User: The target is a putative pterin-4-alpha-carbinolamine dehydratase from Candidatus Peregrinibacteria: MDDLSKKKCKPCEGGVAAMTPEAVEAMLREVKDWKTDIAATTIAKTFQFGDFQDAIVFTNKVARIAEEENHHPDIFIHKYRNVTISLNTHAIGGLSENDFIMAAKIDGLVERPEIMMV

The starting minibinder is: DEEAEELLEEMEEEVEEDDDEDNDLVIQVYLAKKLFKQIMRMMKEAKKGGNKEAIKAIKKALKIFRKYLKELLKEILEKKKEKEKEKKKNG

Structure prediction before any mutation:
């Protein structure tokens, strides 16, 4: 089974249409507990940690992935230990495969973070 | 749209006061705020371009969005009420 987290984000230039709501719903089944708005234009998920330092560590790991993939989420730290990540593709005013690739990579940070040596 | 802004602000305050961290509702409010900003941006662009058909369609979408916000606020308030009943029952 192909894993979205192993794919690489591709540049998304003008002229590419945003995913349809049906395509978004299908892709949501490939990531864990991400939610979308009623118009299927943004996906988001809140991650909860034991304390503020763990939330910050997670945020820095997300930032590293975002720089590597050149696709940057919005990151919202709130209630000191909650981190809400939201993703969309601004150039197309909606969602692209890149948003789901990022979501899958970010999910991987909380499932197996200790496996990443270095 | 002032009504949508007020509804979103009220909902945000209600979910922030809830210590039990209902992530589904917090996420729904967060996403609703982002969608509202996107709708307002689309309206601004449609008016700038004089696109009367787009303006009409966006007004229709905004009406539907306000209905959704009212339903979402109702759900938030209902869940707070259920939590109070649970507290009384459990002690």
């Amino acid at each position: 089974m192909d894993d979205l987290s192993k794919k690489k984000c591709k540049p998304c230039e003008g002229g590419v249409a945003a995913m349809t709501p049906e395509a978004v719903e299908a892709m949501l089944r490939e990531v864990k507990d991400w939610k979308t708005d009623i118009a299927a234009t943004t996906i988001a998920k809140t991650f909860q940690f034991g304390d503020f330092q763990d939330a910050i560590v997670f945020t820095n790991k997300v930032a590293r992935i975002a720089e590597e993939e050149n696709h940057h989420p919005d990151i919202f730290i709130h209630k000191y230990r909650n981190v809400t990540i939201s993703l969309n593709t601004h150039a197309i005013g909606g969602l692209s495969e890149n948003d789901f690739i990022m979501a899958a990579k970010i999910d991987g940070l909380v499932e197996r973070p200790e496996i990443m040596m270095v | 749209d002032e009504e949508a802004e007020e509804l979103l602000e009220e909902m945000e305050e209600e979910v922030e006061e809830d210590d039990d961290e209902d992530n589904d509702l917090v996420i729904q409010v967060y996403l609703a705020k982002k969608l509202f900003k996107q709708i307002m941006r689309m309206m601004k662009e449609a008016k700038k371009g004089g696109n009367k058909e787009a303006i009409k369609a966006i007004k229709k979408a905004l009406k539907i969005f306000r209905k959704y916000l009212k339903e979402l606020l109702k759900e938030i308030l209902e869940k707070k009420k259920e939590k109070e009943k649970e507290k009384k029952k459990n002690g």

Where do they meet?

Reply: The binder's second helix lies across target strands bearing Ala44, Thr46, Asp74, Phe76 and Ser86, and along the loop from Lys35 to Thr42. All structures and binding effects here are computed, not measured. Each mutant is compared with the template, the best design so far.

User: What do I27S and K34R do?

Reply: Binder Ile27 packs on target Lys35, Ala44, Lys45 and Thr46, while binder Lys34 salt-bridges to target Asp74 and touches Ser86. Predicted affinity is essentially unchanged. Ser27 hydrogen-bonds to Thr46's backbone and side chain, perhaps offsetting lost packing, and Arg34 keeps the bridge.

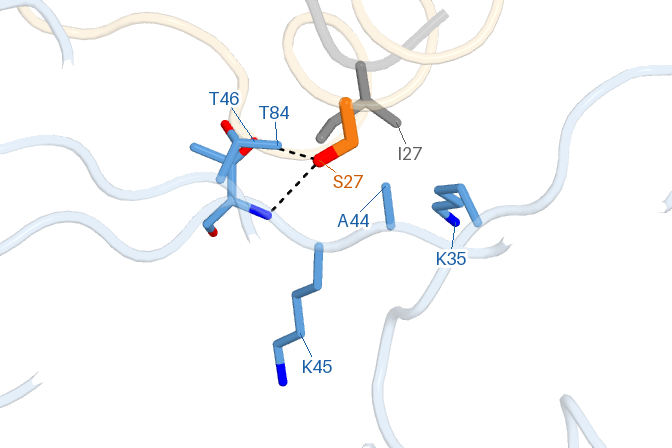
I27S beside target Lys35, Ala44 and Thr46, with the old side chain gray, the new orange and target residues blue. Dashes in these pictures mark polar contacts in a single prediction; some don't hold up in repeat predictions, and the text doesn't count them.

User: And E21L with L31S?

Reply: Binder Glu21 has no steady contact, whereas Leu31 nestles against target Lys35, Thr36, Asp37, Thr42 and Ala44. The mutant is predicted to bind far more weakly, with no reliable placement. Losing leucine's broad packing is the likelier cause.

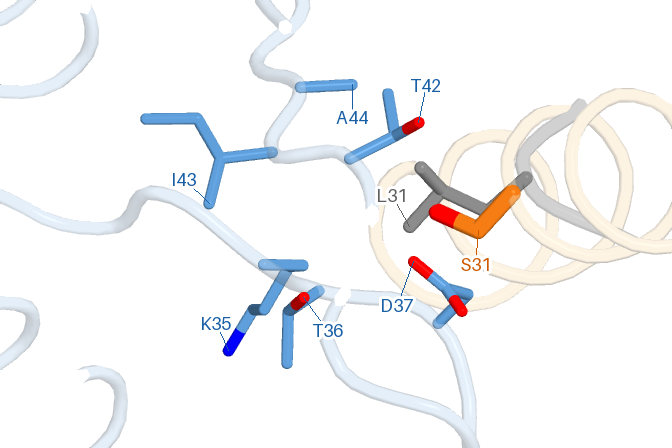
L31S, overlaid on the template's pose, near target Thr36, Thr42 and Ala44.

User: How about N23G and K34H?

Reply: Binder Asn23 grazes target Thr46, and Lys34 pairs with target Asp74. Predicted affinity is lower. Gly23 loses contact, and His34 only brushes target Thr42. Histidine, shorter and mostly neutral, probably cannot sustain the salt bridge, though glycine may also loosen the helix.

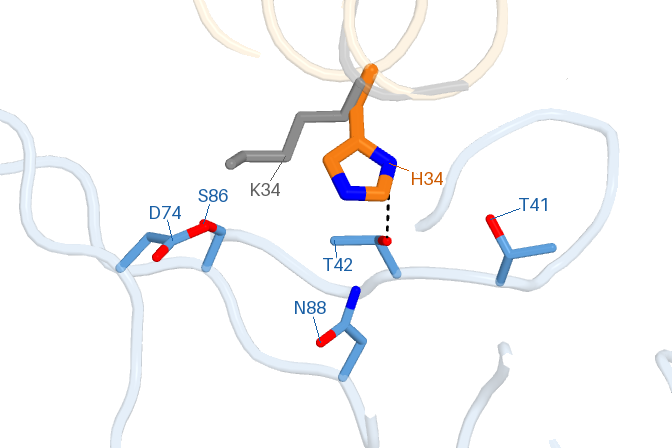
K34H with target Thr42, Asp74 and Ser86.

User: E16F, D18A and L31F?

Reply: Binder Glu16 skims target Lys79, Asp18 makes a backbone hydrogen bond with it, and Leu31 packs between loop and strand. The trio is expected to reduce affinity sharply. No convincing complex emerges; phenylalanine may crowd leucine's niche, but the substitutions cannot be separated.

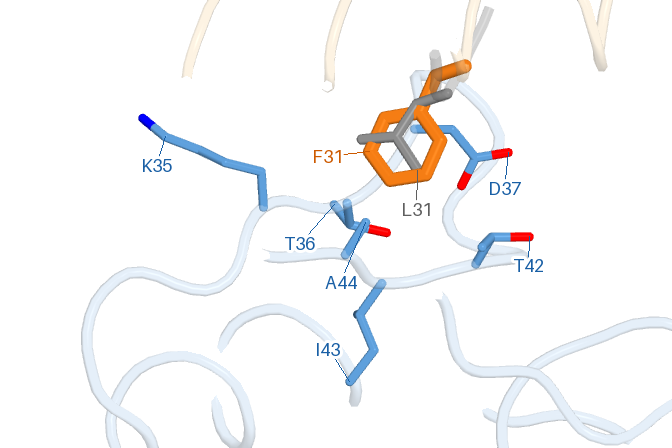
L31F with target Lys35, Thr42 and Ala44.

User: E16K alone?

Reply: Binder Glu16 has only that glancing contact with target Lys79. Predicted affinity holds steady. Lys16 makes no lasting contact, so charge here seems unimportant in this template.

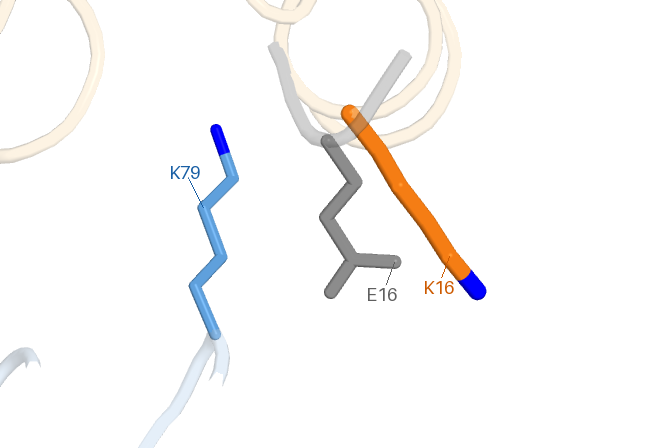
E16K near target Lys79.

User: V15A, V26T and I27M?

Reply: Binder Val15 grazes target Lys79, Val26 has no steady partner, and Ile27 rests on the target's Ala44 strand. The mutant is predicted to bind about as tightly. Ala15 and Thr26 stay clear, while Met27, flexible and hydrophobic, retains most of isoleucine's packing, which probably suffices.

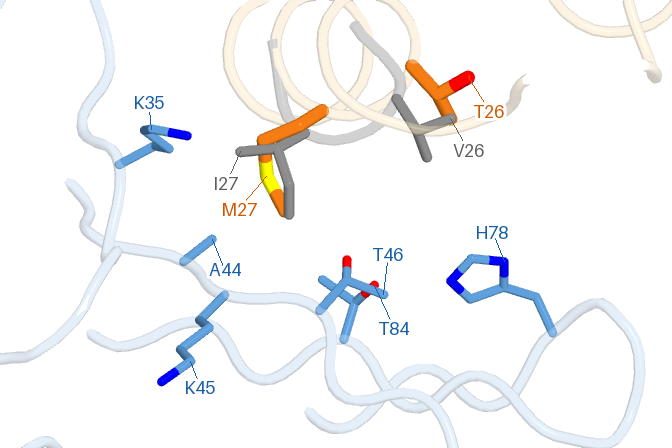
I27M and V26T near target Lys35, Ala44 and Thr46.

User: What about I27D with F65M?

Reply: Binder Ile27 covers that strand, and Phe65 just reaches target Ile38. Predicted affinity is much lower, and the binder's position becomes uncertain. Burying aspartate's charge could be costly, although F65M may contribute.

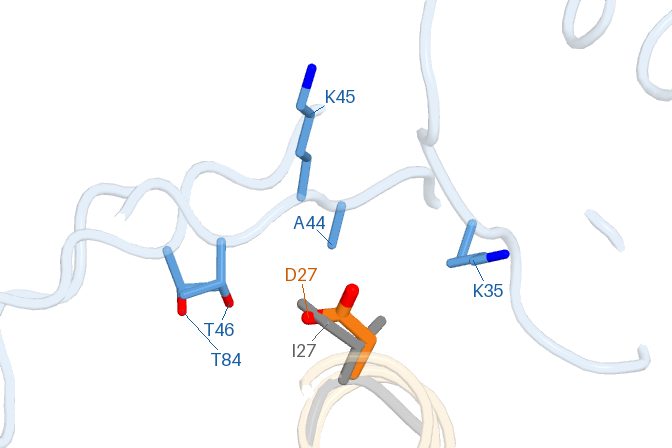
I27D, overlaid on the template's pose, near target Lys35, Ala44 and Thr46.

User: I27Y, L31Q and F65L?

Reply: Binder Ile27 and Leu31 flank target Ala44, while Phe65 skims target Ile38. Together the substitutions are expected to reduce affinity greatly, leaving no dependable pose. Tyrosine may be too bulky, or glutamine too polar, for these close-packed positions.

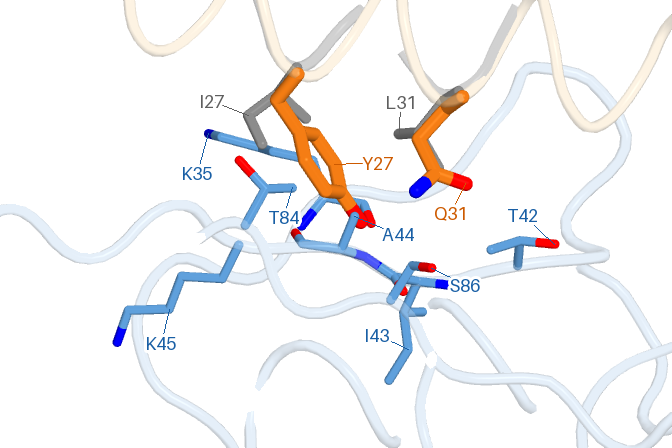
L31Q and I27Y, overlaid on the template's pose, near target Lys35, Thr42 and Ala44.

User: E16D and L35A?

Reply: Binder Glu16 brushes target Lys79, and Leu35 leans on target Asp37, Ile38 and Ala39. This mutant is predicted to bind much more weakly, without a settled pose. Since position 16 tolerated charge reversal, the likelier culprit is alanine falling short of the loop.

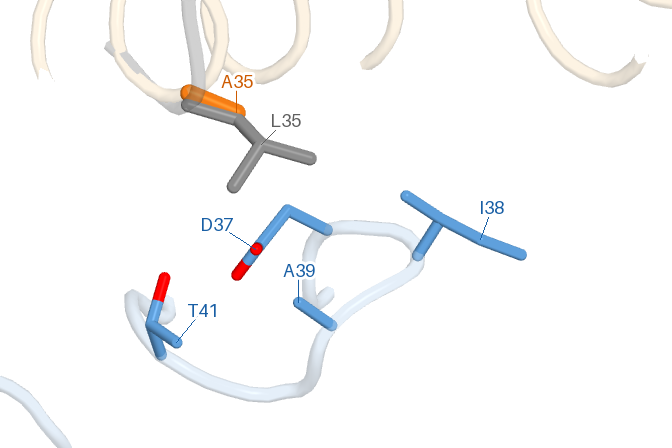
L35A with target Asp37, Ile38 and Ala39.

User: I27N by itself?

Reply: Binder Ile27 sits against target Lys35 and Ala44 through Thr46. Predicted affinity is far lower, with no credible docking. Polarity alone cannot explain this, given serine; perhaps the larger amide is buried without well-placed partners.

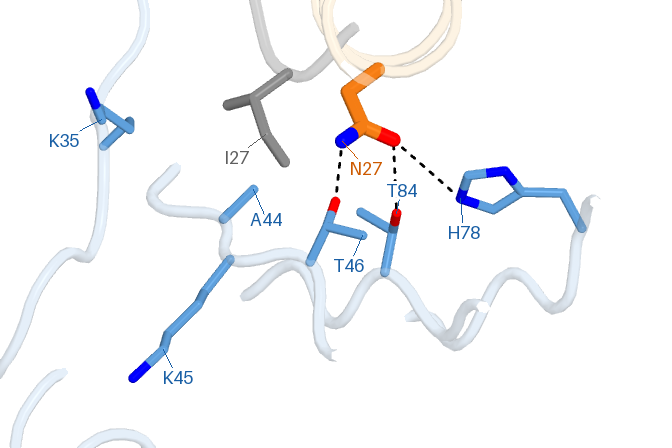
I27N with target Lys35, Ala44 and Thr46.

User: And L35V?

Reply: Binder Leu35 spans target Asp37 to Ala39. The substitution is expected to reduce affinity. Val35 touches only Asp37, and binder Gln38 loses its hydrogen bond to target Thr41. Valine is hydrophobic but apparently too short.

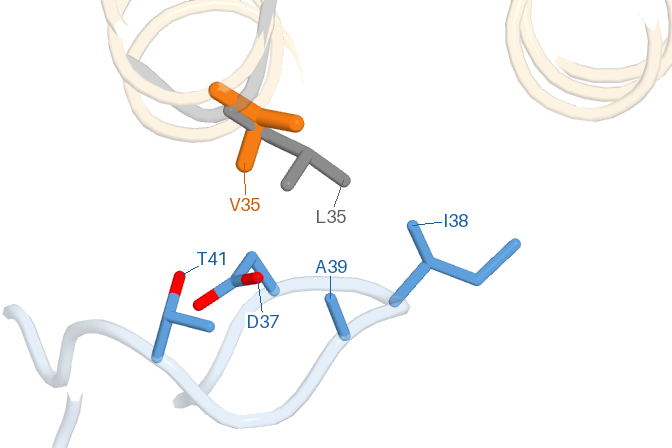
L35V with target Asp37, Ile38, Ala39 and Thr41.

User: What does I27K do?

Reply: It replaces the binder isoleucine lying against target Lys35 and the Ala44 strand. Predicted affinity is drastically lower, and no trustworthy pose remains. A confined positive charge beside target lysines is plausibly unfavorable.

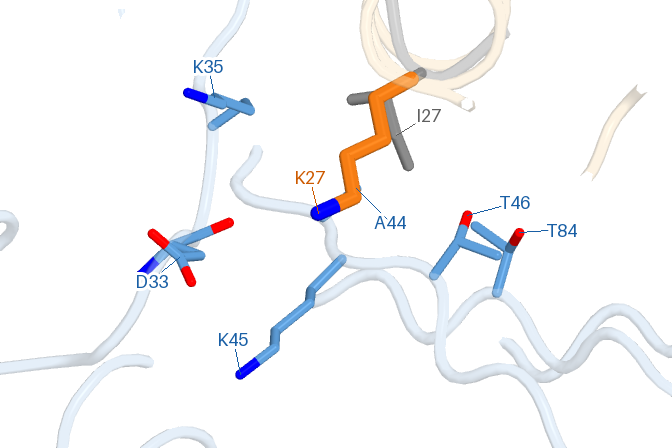
I27K, overlaid on the template's pose, near target Lys35, Lys45 and Thr46.

User: E21R with D24E?

Reply: Binder Glu21 lacks a steady partner, and Asp24 grazes target Lys35. Predicted affinity stays level. Arg21 remains free and Glu24 salt-bridges to Lys35, but binder Ile27 loses target Thr46. An exposed ion pair may add little.

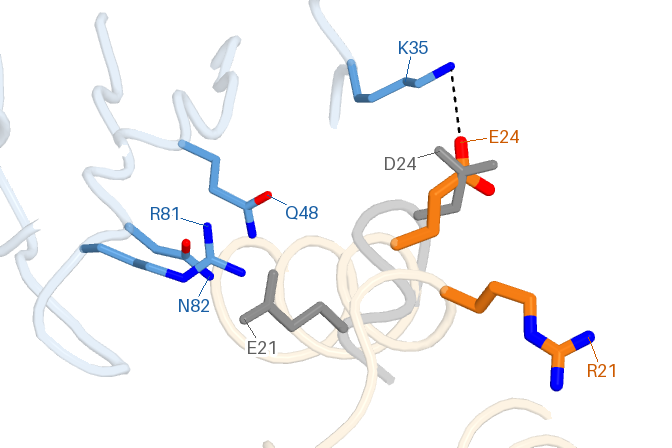
D24E and E21R near target Lys35, Gln48 and Arg81.

User: I27S with F65L?

Reply: Binder Ile27 packs along the Ala44 strand, and Phe65 skims target Ile38. The pair is predicted to bind more tightly and becomes the template. Ser27 hydrogen-bonds twice to target Thr46, and Leu65 still only grazes Ile38. Binder Asn23 and Val26 now pack on Thr46, and Asp24 on target Lys35, suggesting that small serine lets the helix settle closer. Yet I27S with K34R was neutral, so serine cannot take sole credit.

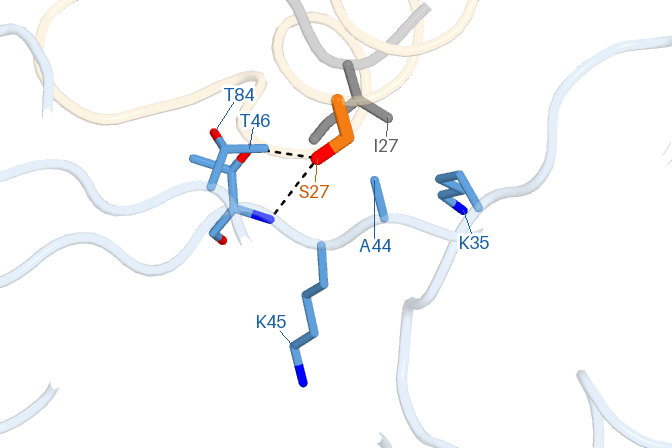
I27S with target Lys35, Ala44 and Thr46.

User: K34T, L65V and Y68L?

Reply: Binder Lys34 contacts target Thr42 and Asp74, Leu65 grazes target Ile38, and Tyr68 packs on it. Predicted affinity is much lower. Leu68 keeps Ile38, but Thr34 and Val65 lose contact, and binder Tyr30's hydrogen bond to target Ser86 disappears, along with Leu35's loop packing. The missing salt bridge probably contributes.

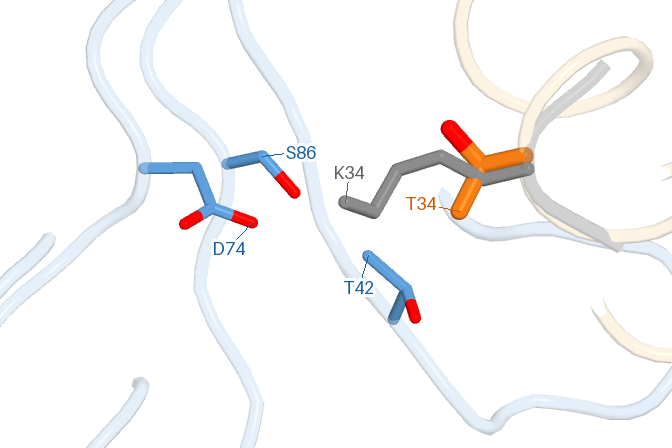
K34T with target Thr42, Asp74 and Ser86.

User: How does N23L fare?

Reply: Binder Asn23 now rests on target Thr46. The substitution is expected to enhance affinity, and it joins the template. Leu23 covers both Thr46 and target Gln48, probably adding nonpolar contact with the threonine's methyl and the glutamine's stem.

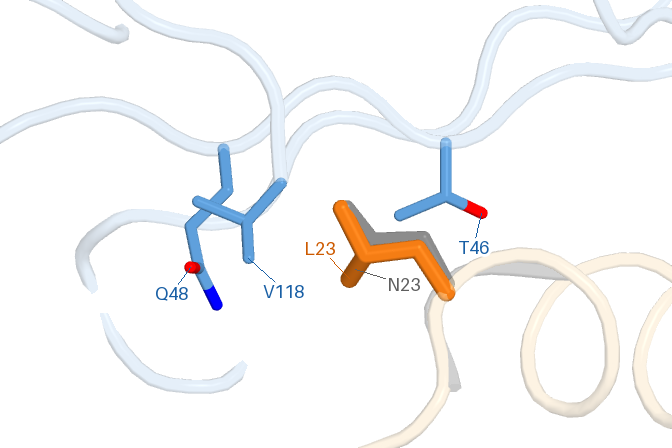
N23L with target Thr46, Gln48 and Val118.

User: D18E and L35V?

Reply: Binder Asp18 has its backbone hydrogen bond with target Lys79, and Leu35 packs on target Ile38 and Ala39. The mutant is predicted to bind more weakly. Glu18 preserves the bond, while Val35 again reaches only target Asp37, pointing to the shortened side chain.

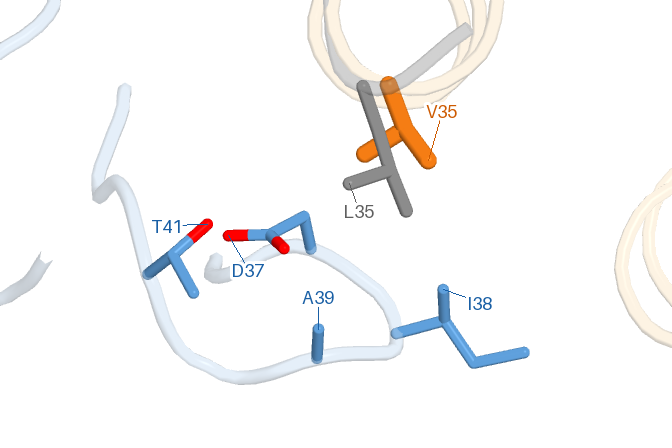
L35V with target Asp37, Ile38 and Ala39.

User: Q28L, K34R and I39L?

Reply: Binder Gln28 lies on target Lys35, Lys34 meets target Thr42 and Asp74, and Ile39 has no steady contact. Predicted affinity is higher, so all three enter the template. Leu28 and Arg34 keep the same partners and Leu39 gains none, so these contacts do not explain the gain. Leucine's helix-forming tendency might help.

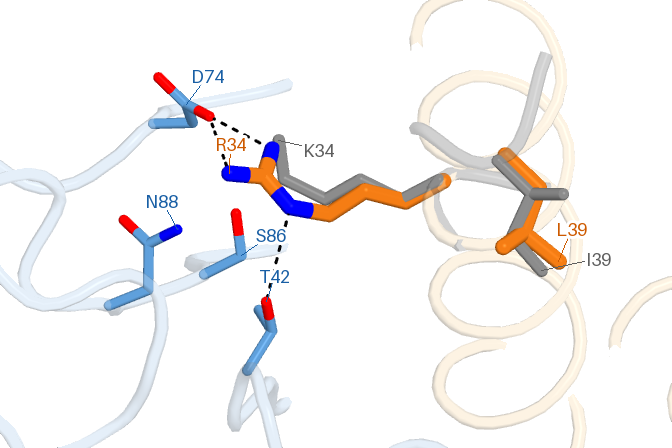
K34R and I39L near target Thr42, Asp74 and Ser86.

User: E16R with L31A?

Reply: Binder Glu16 now hydrogen-bonds to target His78, Asn82 and Lys79, and Leu31 still fills its niche beside target Ala44. The pair is expected to reduce affinity severely. Arg16 merely brushes His78 and Lys79, Ala31 touches only target Asp37, and binder Tyr30 loses its bond to target Ser86. Both substitutions plausibly contribute.

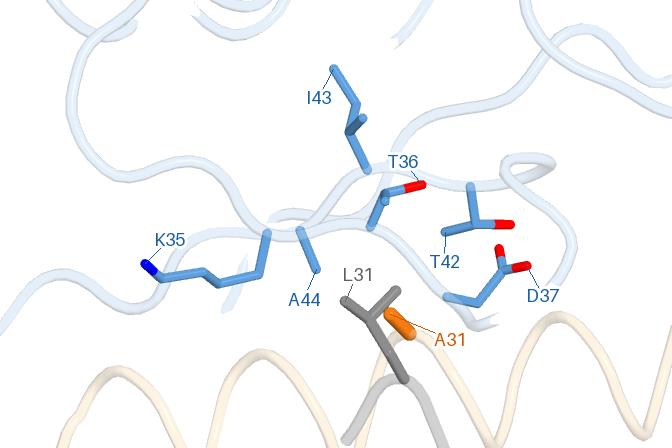
L31A with target Asp37, Thr42 and Ala44.

User: Which design is best overall?

Reply: The template carrying N23L, I27S, Q28L, K34R, I39L and F65L is predicted to bind far more tightly than the start: DEEAEELLEEMEEEVEEDDDEDLDLVSLVYLAKRLFKQLMRMMKEAKKGGNKEAIKAIKKALKILRKYLKELLKEILEKKKEKEKEKKKNG

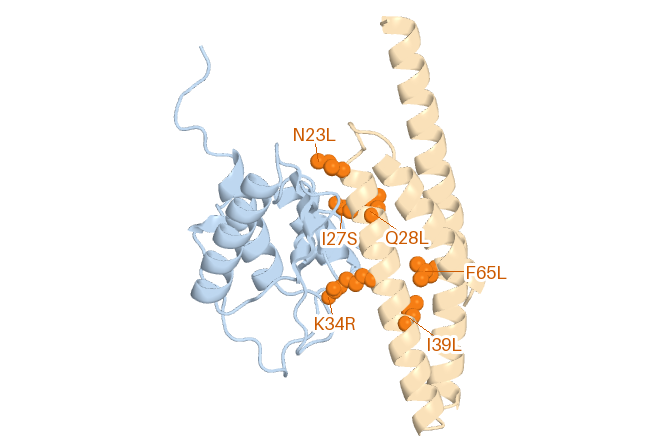
The final complex, target pale blue and binder pale orange, with substituted side chains as orange spheres.

User: So what does this target want?

Reply: The predictions favor a helix fitted closely to the strands and neighboring loop. Binder Leu31 packs centrally by target Thr42 and Ala44, and Leu35 reaches target Ile38 and Ala39. Binder Tyr30, never varied, lies on target Phe76 and hydrogen-bonds to Ser86. Binder position 34 suits lysine or arginine, facing target Asp74, and position 23 suits leucine, over target Thr46 and Gln48. Position 27 takes serine, bonded to Thr46, or a fitting hydrophobe such as isoleucine or methionine. Binder Glu16 and Glu21 add polar contacts around target Lys79 in the final design.

The predictions disfavor asparagine or lysine at binder position 27, and probably aspartate or tyrosine, as well as shorter side chains at 35. Losing the positive charge at 34 or replacing Leu31 also looks costly, though those changes always came with others.